Here is our target, a phospholipase A2 domain-containing protein from Cryobacterium: MPSPGDGTAHNDALGSQFDEQLNLALQYMRTAADEFTYFDMAAAEEAGASAATREIGSLINQLAVSQRGAGEKQMTTMLSVPIWGNWCGPGHGGGNAVDVLDSICQTHDYCYAARGYFACSCDRQIVLDIRNNIYRMTSGERVMAAAVSTYFTYCLCNPFA

And here is the starting design, a minibinder of 79 residues: QELTEQVKRYLRQQLRLFGITEDSSLQEVLEVARFLAEQLNGDAAKIEHFMRAFARYVGQEFSGFDEKRLYEDVSRYLQ

Predicted structure:
């Protein structure tokens, strides 16, 4: 059995904490009548959700608005700037990924380019990539990673791509 | 073969976005099928899977369309 302070035990705790944060946020994920995916902040506030869960929910909603604009037929987006780094969000500016999470987002963007926009396989991959790399992220990265992972776990995707 | 919930949600969303109802013409349905198939970058296996699922979903959800006949029509239209 690993002793206290073992690096493996710390990484396992980070993974367990991340999974718990994901499960808590998923409770408030909703699909609107027009298939828009979002985090129900009002329900979370009424239920007494933690500040951490509400922070993740706010980031989910920023991502959701950005993704909706990129995927709709009108293809209009008022937000062309990534929500994190250079690659997380539909308004990527190119350049080098700035951290671990940003590199995972970059891979996801390339996955869409190769397989088709909203491909379910790409969304499954970003969720796996985040989970497998959480121990390499800073605490700020992990908060954003929870938002990205929760969104892509729940959102509608193209199962044929 | 049963459609998964993921496939049903996707097709429902797409058909709603394009305004397809049980009163839609065959031509309107075929145009949506072509647009969606174009997202698959010419991958024959993905397009085949799509055509079968699309025809089944529309045939199940809209009384004016027969699954087998629609699949044949879609297949011809996309060739």
């Amino acid at each position: 059995m690993p002793s206290p302070g073992d690096g493996t035990a710390h990484n396992d705790a980070l993974g367990s904490q991340f999974d718990e944060q994901l499960n808590l946020a998923l409770q408030y994920m909703r699909t609107a009548a027009d298939e828009f995916t979002y985090f129900d902040m009002a329900a979370a506030e009424e239920a007494g959700a933690s500040a951490a869960t509400r922070e993740i929910g706010s980031l989910i909603n920023q991502l959701a608005v950005s993704q909706r604009g990129a995927g709709e037929k009108q293809m209009t987006t008022m937000l062309s700037v990534p929500i994190w780094g250079n690659w997380c969000g539909p308004g990527h500016g190119g350049g080098n990924a700035v951290d671990v999470l940003d590199s995972i987002c970059q891979t996801h963007d390339y996955c869409y380019a190769a397989r088709g926009y909203f491909a379910c396989s790409c969304d499954r991959q970003i969720v796996l990539d985040i989970r497998n790399n959480i121990y390499r992220m800073t605490s700020g990265e992990r908060v954003m990673a929870a938002a990205v992972s929760t969104y892509f776990t729940y959102c509608l995707c193209n199962p044929f791509a | 073969q049963e459609l998964t919930e993921q496939v049903k949600r996707y097709l429902r969303q797409q058909l709603r976005l394009f305004g397809i109802t049980e009163d839609s013409s065959l031509q309107e349905v075929l145009e949506v099928a072509r647009f969606l198939a174009e997202q698959l970058n010419g991958d024959a296996a993905k397009i085949e899977h799509f055509m079968r699922a699309f025809a089944r979903y529309v045939g199940q959800e809209f009384s004016g369309f027969d699954e087998k006949r629609l699949y044949e029509d879609v297949s011809r239209y996309l060739q």

The site centred on the loop that ends the target chain, L156 through A161, with neighbouring patches at A33 to E35, G71 to M75 and A113 to F118. Every structure and outcome you will hear about was predicted by a model, and none was measured in an experiment.

At the start, the binder surrounded the target's F160 with V7, Y10 and L11 from helix 1, L40 from helix 2, and H49, F50 and A53 from helix 3. The binder's Y10 also hydrogen bonded to the target's N158, and its R12 formed a salt bridge with the target's E35. A script chose the mutations, applying each set to the best design so far.

Round one brought L11N and H49Y, and predicted affinity went sharply down. Both binder positions had rested against the target's F160, and the variant could not be placed reliably on the target. A polar asparagine may be a poor partner for that ring, or tyrosine may have crowded it, but we cannot separate the two.

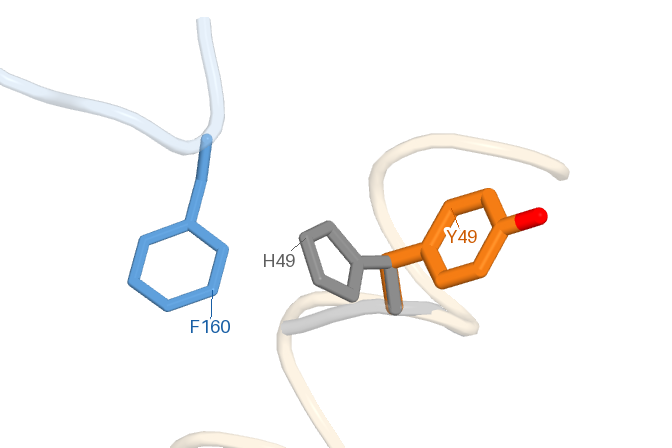
H49Y beside the target's F160, with the variant laid onto the earlier design's pose, the old side chain in gray, the new one in orange and target residues in blue. Each close-up shows one of several predicted models, with close polar atoms joined by dashes; the text follows the consensus of the predictions, so the two can differ.

Swapped in for round two, Q13R and F18H left predicted binding about the same. On helix 1, arginine lay against the target's E35 and L156 just as glutamine had, without forming a salt bridge. Histidine lost the phenylalanine's contact with the target's K73, which suggests that contact mattered little. We kept the starting design.

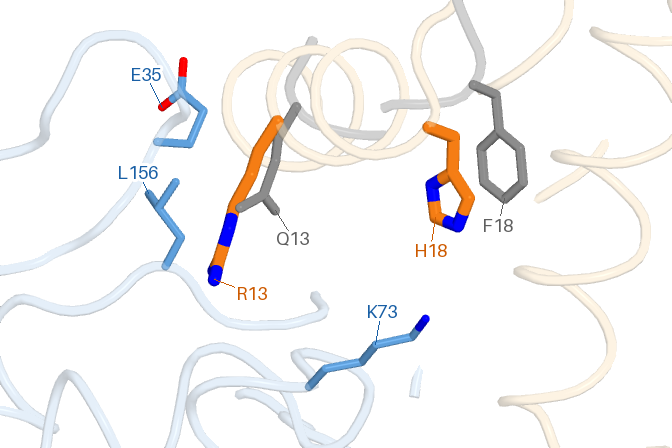
Q13R and F18H with the target's E35, K73 and L156.

Round three, L11I with L40M, is worth a look because it was predicted to weaken binding. Both new side chains still reached the target's F160, but methionine missed A161, and the binder's Y10 lost its hydrogen bond to the target's N158. Staying hydrophobic was apparently not enough, perhaps because the new shapes shifted the loop's fit.

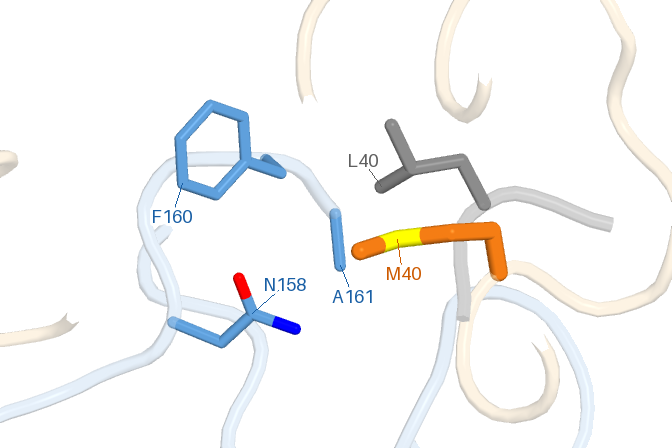
L40M with the target's N158, F160 and A161.

For V7F and Q39E in round four, the affinity prediction fell steeply, and no trustworthy pose emerged. The binder's V7 had sat against the target's P159 and F160, where a phenyl ring may simply be too large. Q39, on helix 2, had only grazed the target's G116 and N158, though a new charge there could also have contributed.

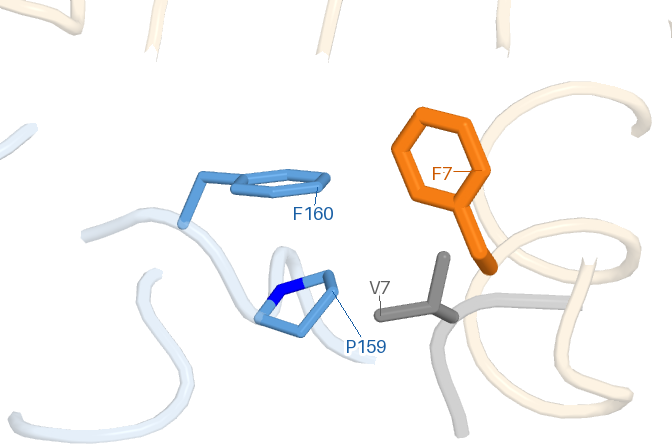
V7F with the target's P159 and F160.

Introduced in round five, L40D and F50L were predicted to impair binding severely. Both original residues had touched the target's F160, with L40 also reaching A161, and the model could no longer settle on a complex. Burying aspartate against a hydrophobic ring is costly, so I suspect L40D, although it was never tested alone.

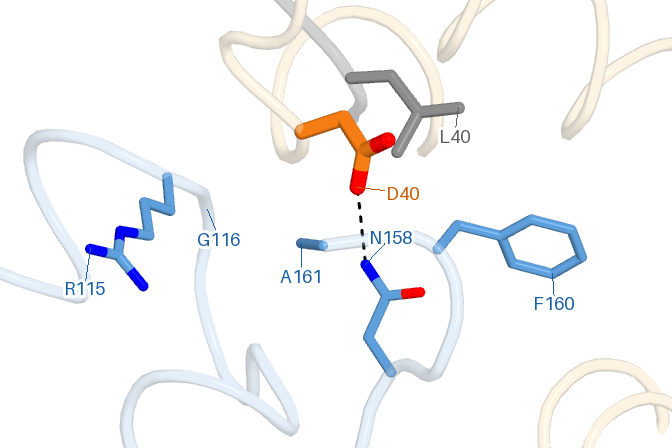
L40D with the target's R115, G116, N158, F160 and A161.

Q39M and L40I, in round six, deserve a look because they hardly moved predicted binding. Methionine found the target's Y117, while isoleucine held F160 and let go of A161. The neighbouring binder residue, N41, gained a hydrogen bond to the target's A113 backbone and a contact with R115. Gains and losses may have cancelled, and the starting design stayed.

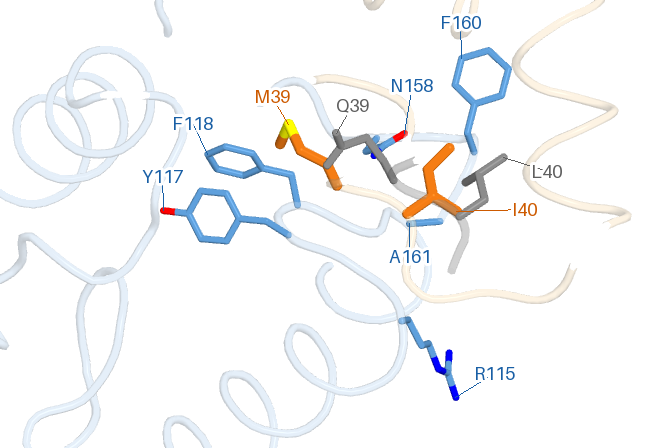
L40I and Q39M with the target's R115, Y117, F118, N158, F160 and A161.

Round seven paired L40A with F50Y, and predicted affinity dropped a long way, leaving no dependable pose. Alanine would remove much of the surface that leucine had offered the target's F160 and A161. Tyrosine would add a hydroxyl to the same closely packed region. Either could explain the result.

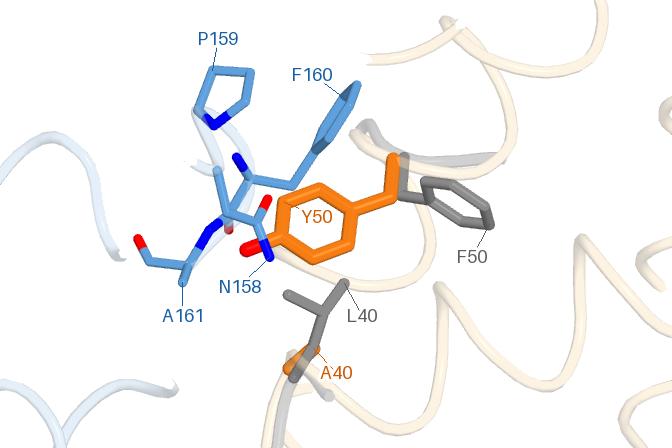
F50Y and L40A near the target's N158 to A161, with the variant laid onto the earlier design's pose.

Placed into helix 3 in round eight, K46F and A53K greatly weakened predicted binding. The binder's K46 had lain against the target's A161, and little A53 against F160. With no convincing complex to inspect, I can only infer that a rigid ring at one position, or a long charged chain at the other, did not fit.

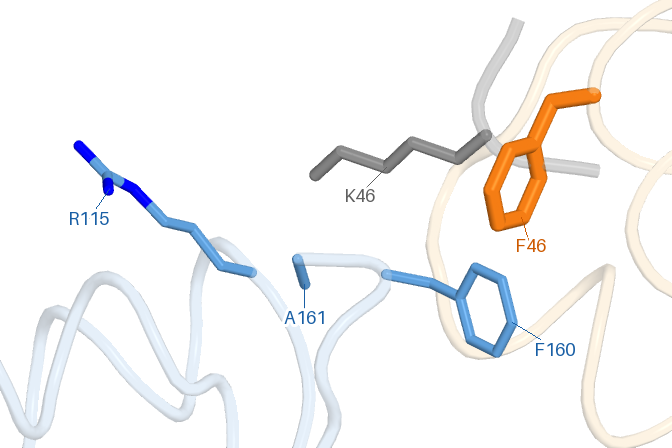
K46F with the target's R115, F160 and A161.

Consider round nine, where Y10N, L11P and R16N were predicted to cost a great deal of binding. The model offered no firm placement. The binder had given up the ring that lay along the target's N158 to F160, and had acquired a proline, which tends to break helices, in the middle of helix 1. R16 had only brushed the target's A33, making it a less obvious suspect.

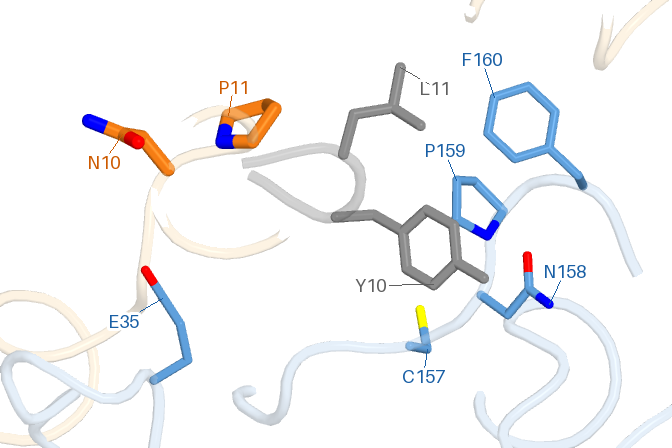
Y10N and L11P near the target's E35 and C157 to F160, with the variant laid onto the earlier design's pose.

With F18M and K46Y in round ten, computed affinity was far lower, and the pose was again uncertain. The binder's F18 had touched the target's K73, but round two had lost that contact at little cost. That points, tentatively, toward another aromatic ring being unwelcome at binder position 46, beside the target's A161.

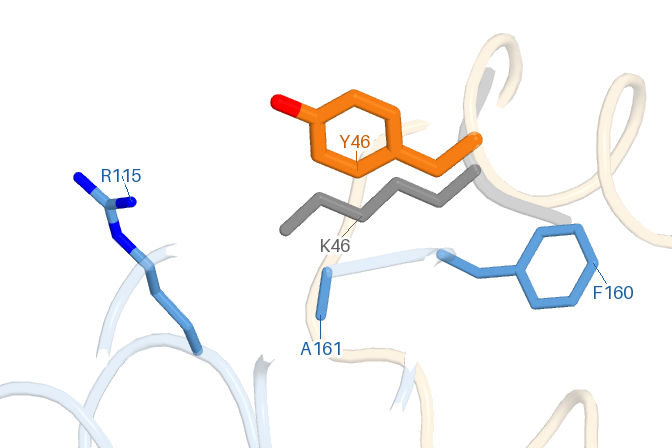
K46Y with the target's R115, F160 and A161.

Swapped in for round eleven, Q6E, N41G and K46R did not appreciably alter predicted binding. Glutamate kept the target's P159, reached C120 and formed a salt bridge with R124. Glycine gave up the binder loop's faint contact with the target's A114 to G116. Arginine kept A161 and hydrogen bonded to the target's R115 backbone, but also came close to that residue's positive charge. The new bonds brought no net gain, so we carried nothing forward.

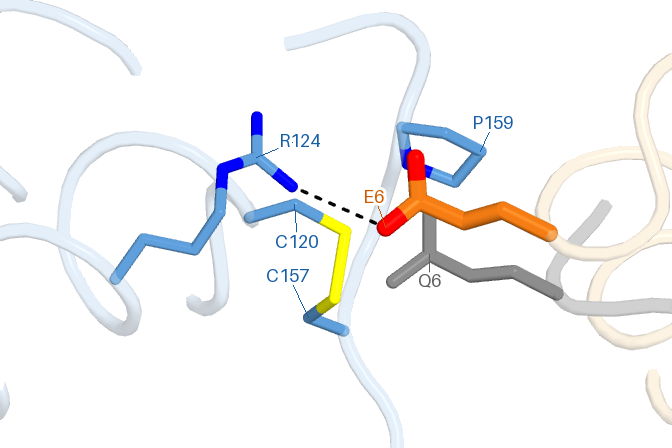
Q6E with the target's C120, R124, C157 and P159.

Round twelve, with Y10K, L11F and R16V, merits attention because predicted binding fell heavily. There was no reliable pose to read. Lysine cannot supply the flat face that tyrosine had presented to the target's P159 and F160, and phenylalanine may have overfilled leucine's place. Valine, less comfortable in a helix, could have added to the trouble.

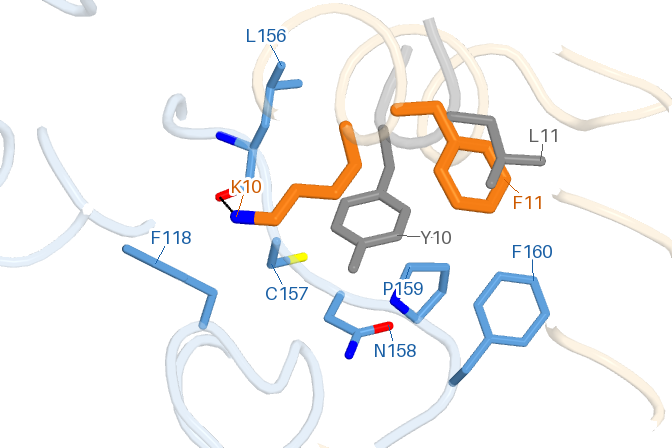
Y10K and L11F with the target's F118 and L156 to F160.

For R12Y, Q13R and F50N in round thirteen, the affinity prediction was roughly flat, and we again kept the starting design. Tyrosine lost the salt bridge to the target's E35, while the new arginine stayed against E35 and L156. Surprisingly, asparagine at binder position 50 still touched the target's F160. So that position did not strictly need a ring, which adds to the suspicion on position 40 in rounds five and seven.

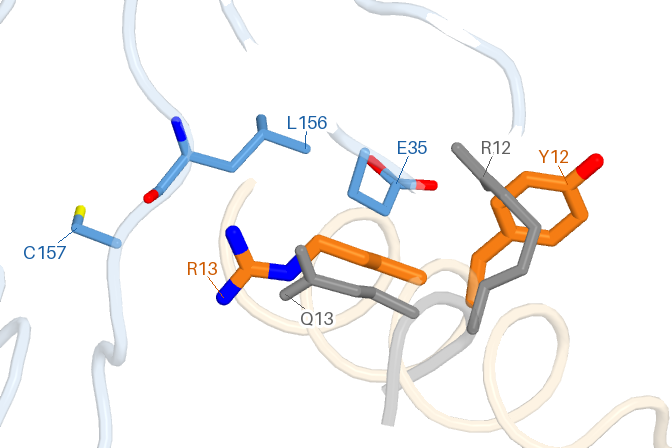
Q13R and R12Y with the target's E35, L156 and C157.

Introduced in round fourteen, V7E and Y10W boosted predicted binding. Tryptophan kept tyrosine's hydrogen bond to the target's N158 and its packing along N158 to F160, and extended to F118, L156 and C157. Glutamate lay against P159 and F160, as valine had. Elsewhere, the binder's Q6 gained a hydrogen bond to the target's C157 backbone, and its R9 and R12 settled against E35. The broader ring is an attractive explanation, but the mutations came together, and both went into the new best design so far.

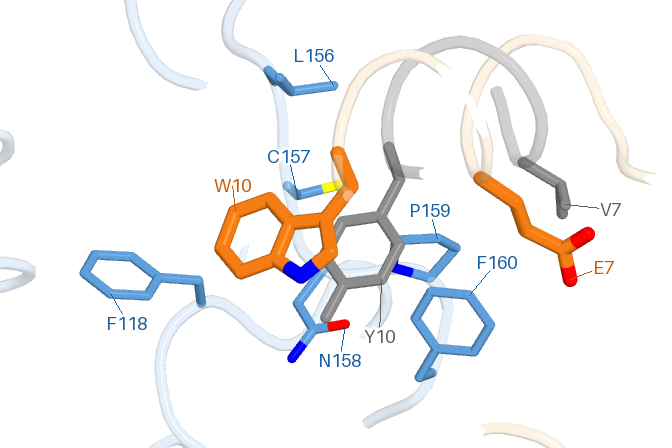
Y10W and V7E with the target's F118 and L156 to F160.

Round fifteen, Q6R with R16L and H49K, is worth a look because it improved predicted binding. Arginine at position 6 traded the hydrogen bond to the target's C157 for packing on that residue, and kept P159. The binder's R16 had by now been touching the target's D34 and bonding to the A33 backbone. Leucine kept the D34 contact, and the binder's R12 took over the bond while losing its packing on E35. Lysine at position 49 made only glancing contact with the target's F160. These exchanges do not clearly explain the gain, but all three mutations were carried forward.

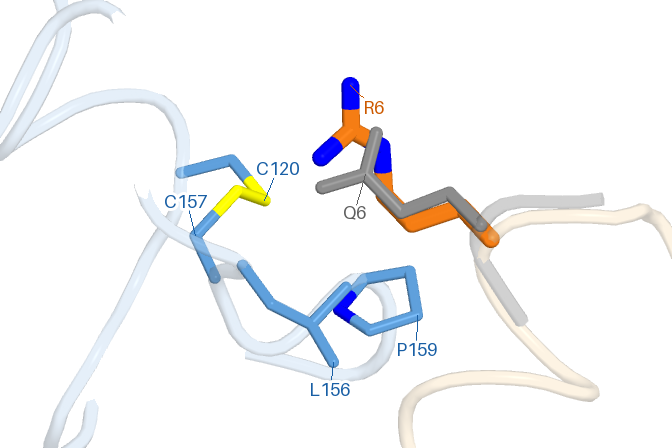
Q6R with the target's C120, L156, C157 and P159.

With E7N and L40V in round sixteen, predicted affinity went down from the best design so far. Both shorter side chains kept the target's F160, but asparagine lost P159 and valine lost A161. The binder's K46 also lost a hydrogen bond that it had by then formed with the target's R115 backbone. R12 regained its packing on the target's E35, which apparently did not make up for the looser hold on the loop.

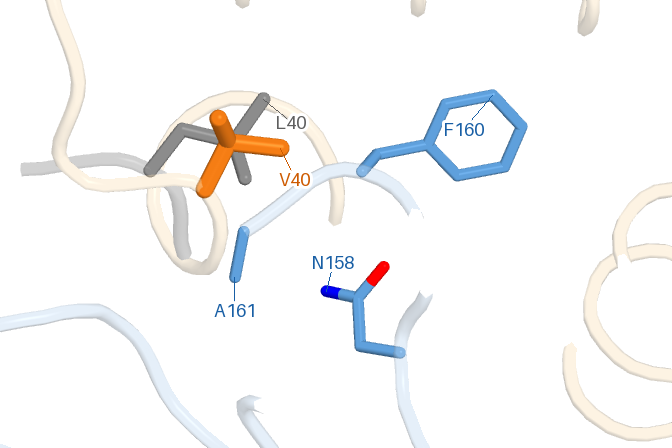
L40V with the target's N158, F160 and A161.

Swapped into the best design so far in round seventeen, L16D and F35L badly impaired predicted binding. Aspartate replaced leucine's contact with the target's D34 and put a negative charge near E35. The binder's R9 lost its salt bridge and packing with E35, and R12 lost its bond to the target's A33. On helix 2, leucine failed to hold the target's Q74 and M75 as phenylalanine had. Repulsion and lost packing probably both contributed, despite a new hydrogen bond from the binder's Q39 to the target's N158.

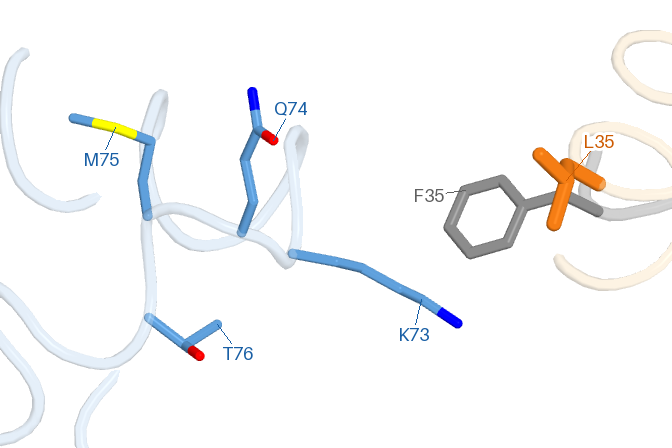
F35L with the target's K73, Q74, M75 and T76.

Take round eighteen, where L17P, F18I and K49Q were predicted to weaken binding. Proline kept the target's E72 but lost G71, isoleucine picked up M75, and glutamine skimmed F160 much as lysine had. Farther away, the binder's R6 lost the target's C157 and N41 lost a hydrogen bond to the A114 backbone, although R12 again lay against E35. Proline may have disturbed helix 1 enough to shift these distant contacts.

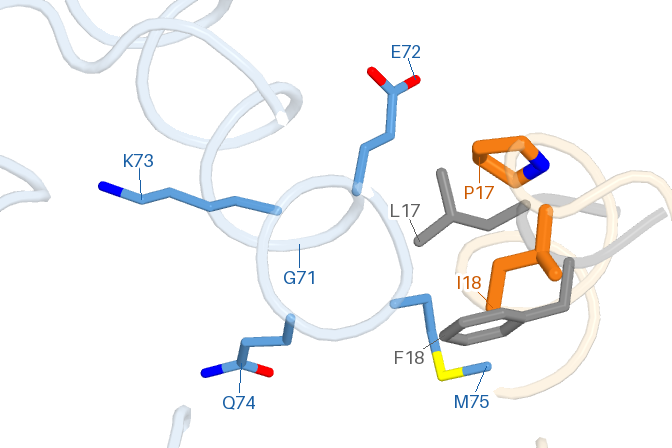
L17P and F18I with the target's G71 to M75.

For E7S and K46W in round nineteen, predicted affinity was far lower, with no credible pose. Serine has little surface to offer the target's P159 and F160. Tryptophan replaced a flexible lysine that had touched the target's A161 and bonded to the R115 backbone, echoing the earlier losses with rings at that position.

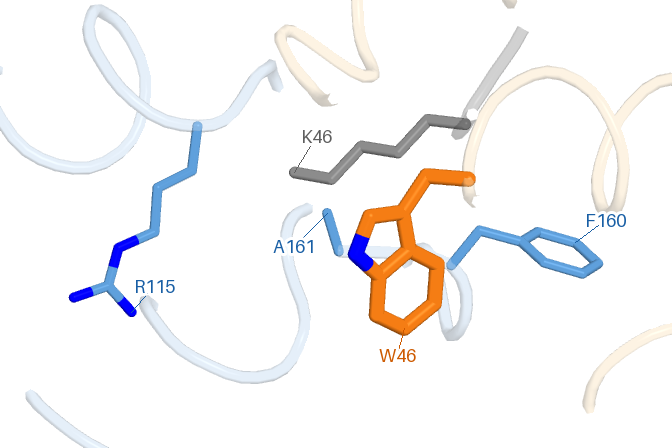
K46W with the target's R115, F160 and A161.

The best design overall was therefore the one from round fifteen, carrying Q6R, V7E, Y10W, R16L and H49K. Its predicted binding was far better than the start's, and its interface was modelled with confidence. Here is its sequence: QELTEREKRWLRQQLLLFGITEDSSLQEVLEVARFLAEQLNGDAAKIEKFMRAFARYVGQEFSGFDEKRLYEDVSRYLQ

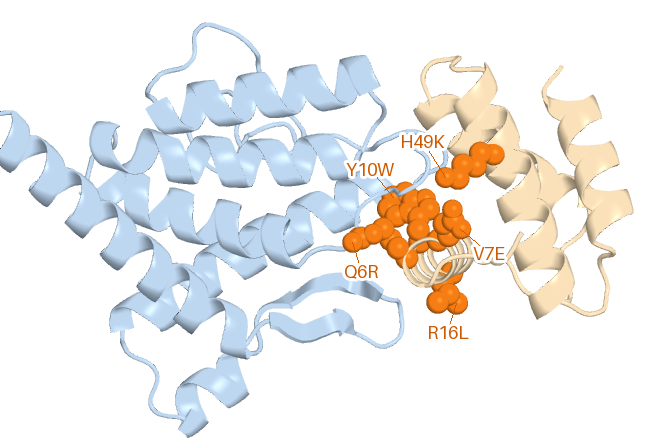
The whole final complex, with the target in pale blue, the binder in pale orange and the side chains that differ from the start as orange spheres.

So what does this target want? Remembering that no mutation was tested alone, the predictions favor a close fit around the target's P159 and F160. At binder position 10, they favor a broad aromatic, with tryptophan reaching the target's F118 and bonding to N158. They favor leucine at 11 and at 40, where isoleucine was also tolerated, and a medium-sized side chain at 7 that spans P159 and F160. F50 and a small A53 completed that enclosure, although position 50 also accepted asparagine.

At the edges, the predictions favor a long, flexible, positive residue at binder position 46, near the target's R115 backbone and A161. The best design also had R9 and R12 pairing with the target's E35, though R12 proved replaceable in one variant, along with L16 against D34 and F35 against Q74 and M75. They argue against rings at binder position 46, small or charged residues at 40, an acid at 16, and proline in helix 1. And they favor judging the whole fit, since an added salt bridge or hydrogen bond often came with no predicted gain.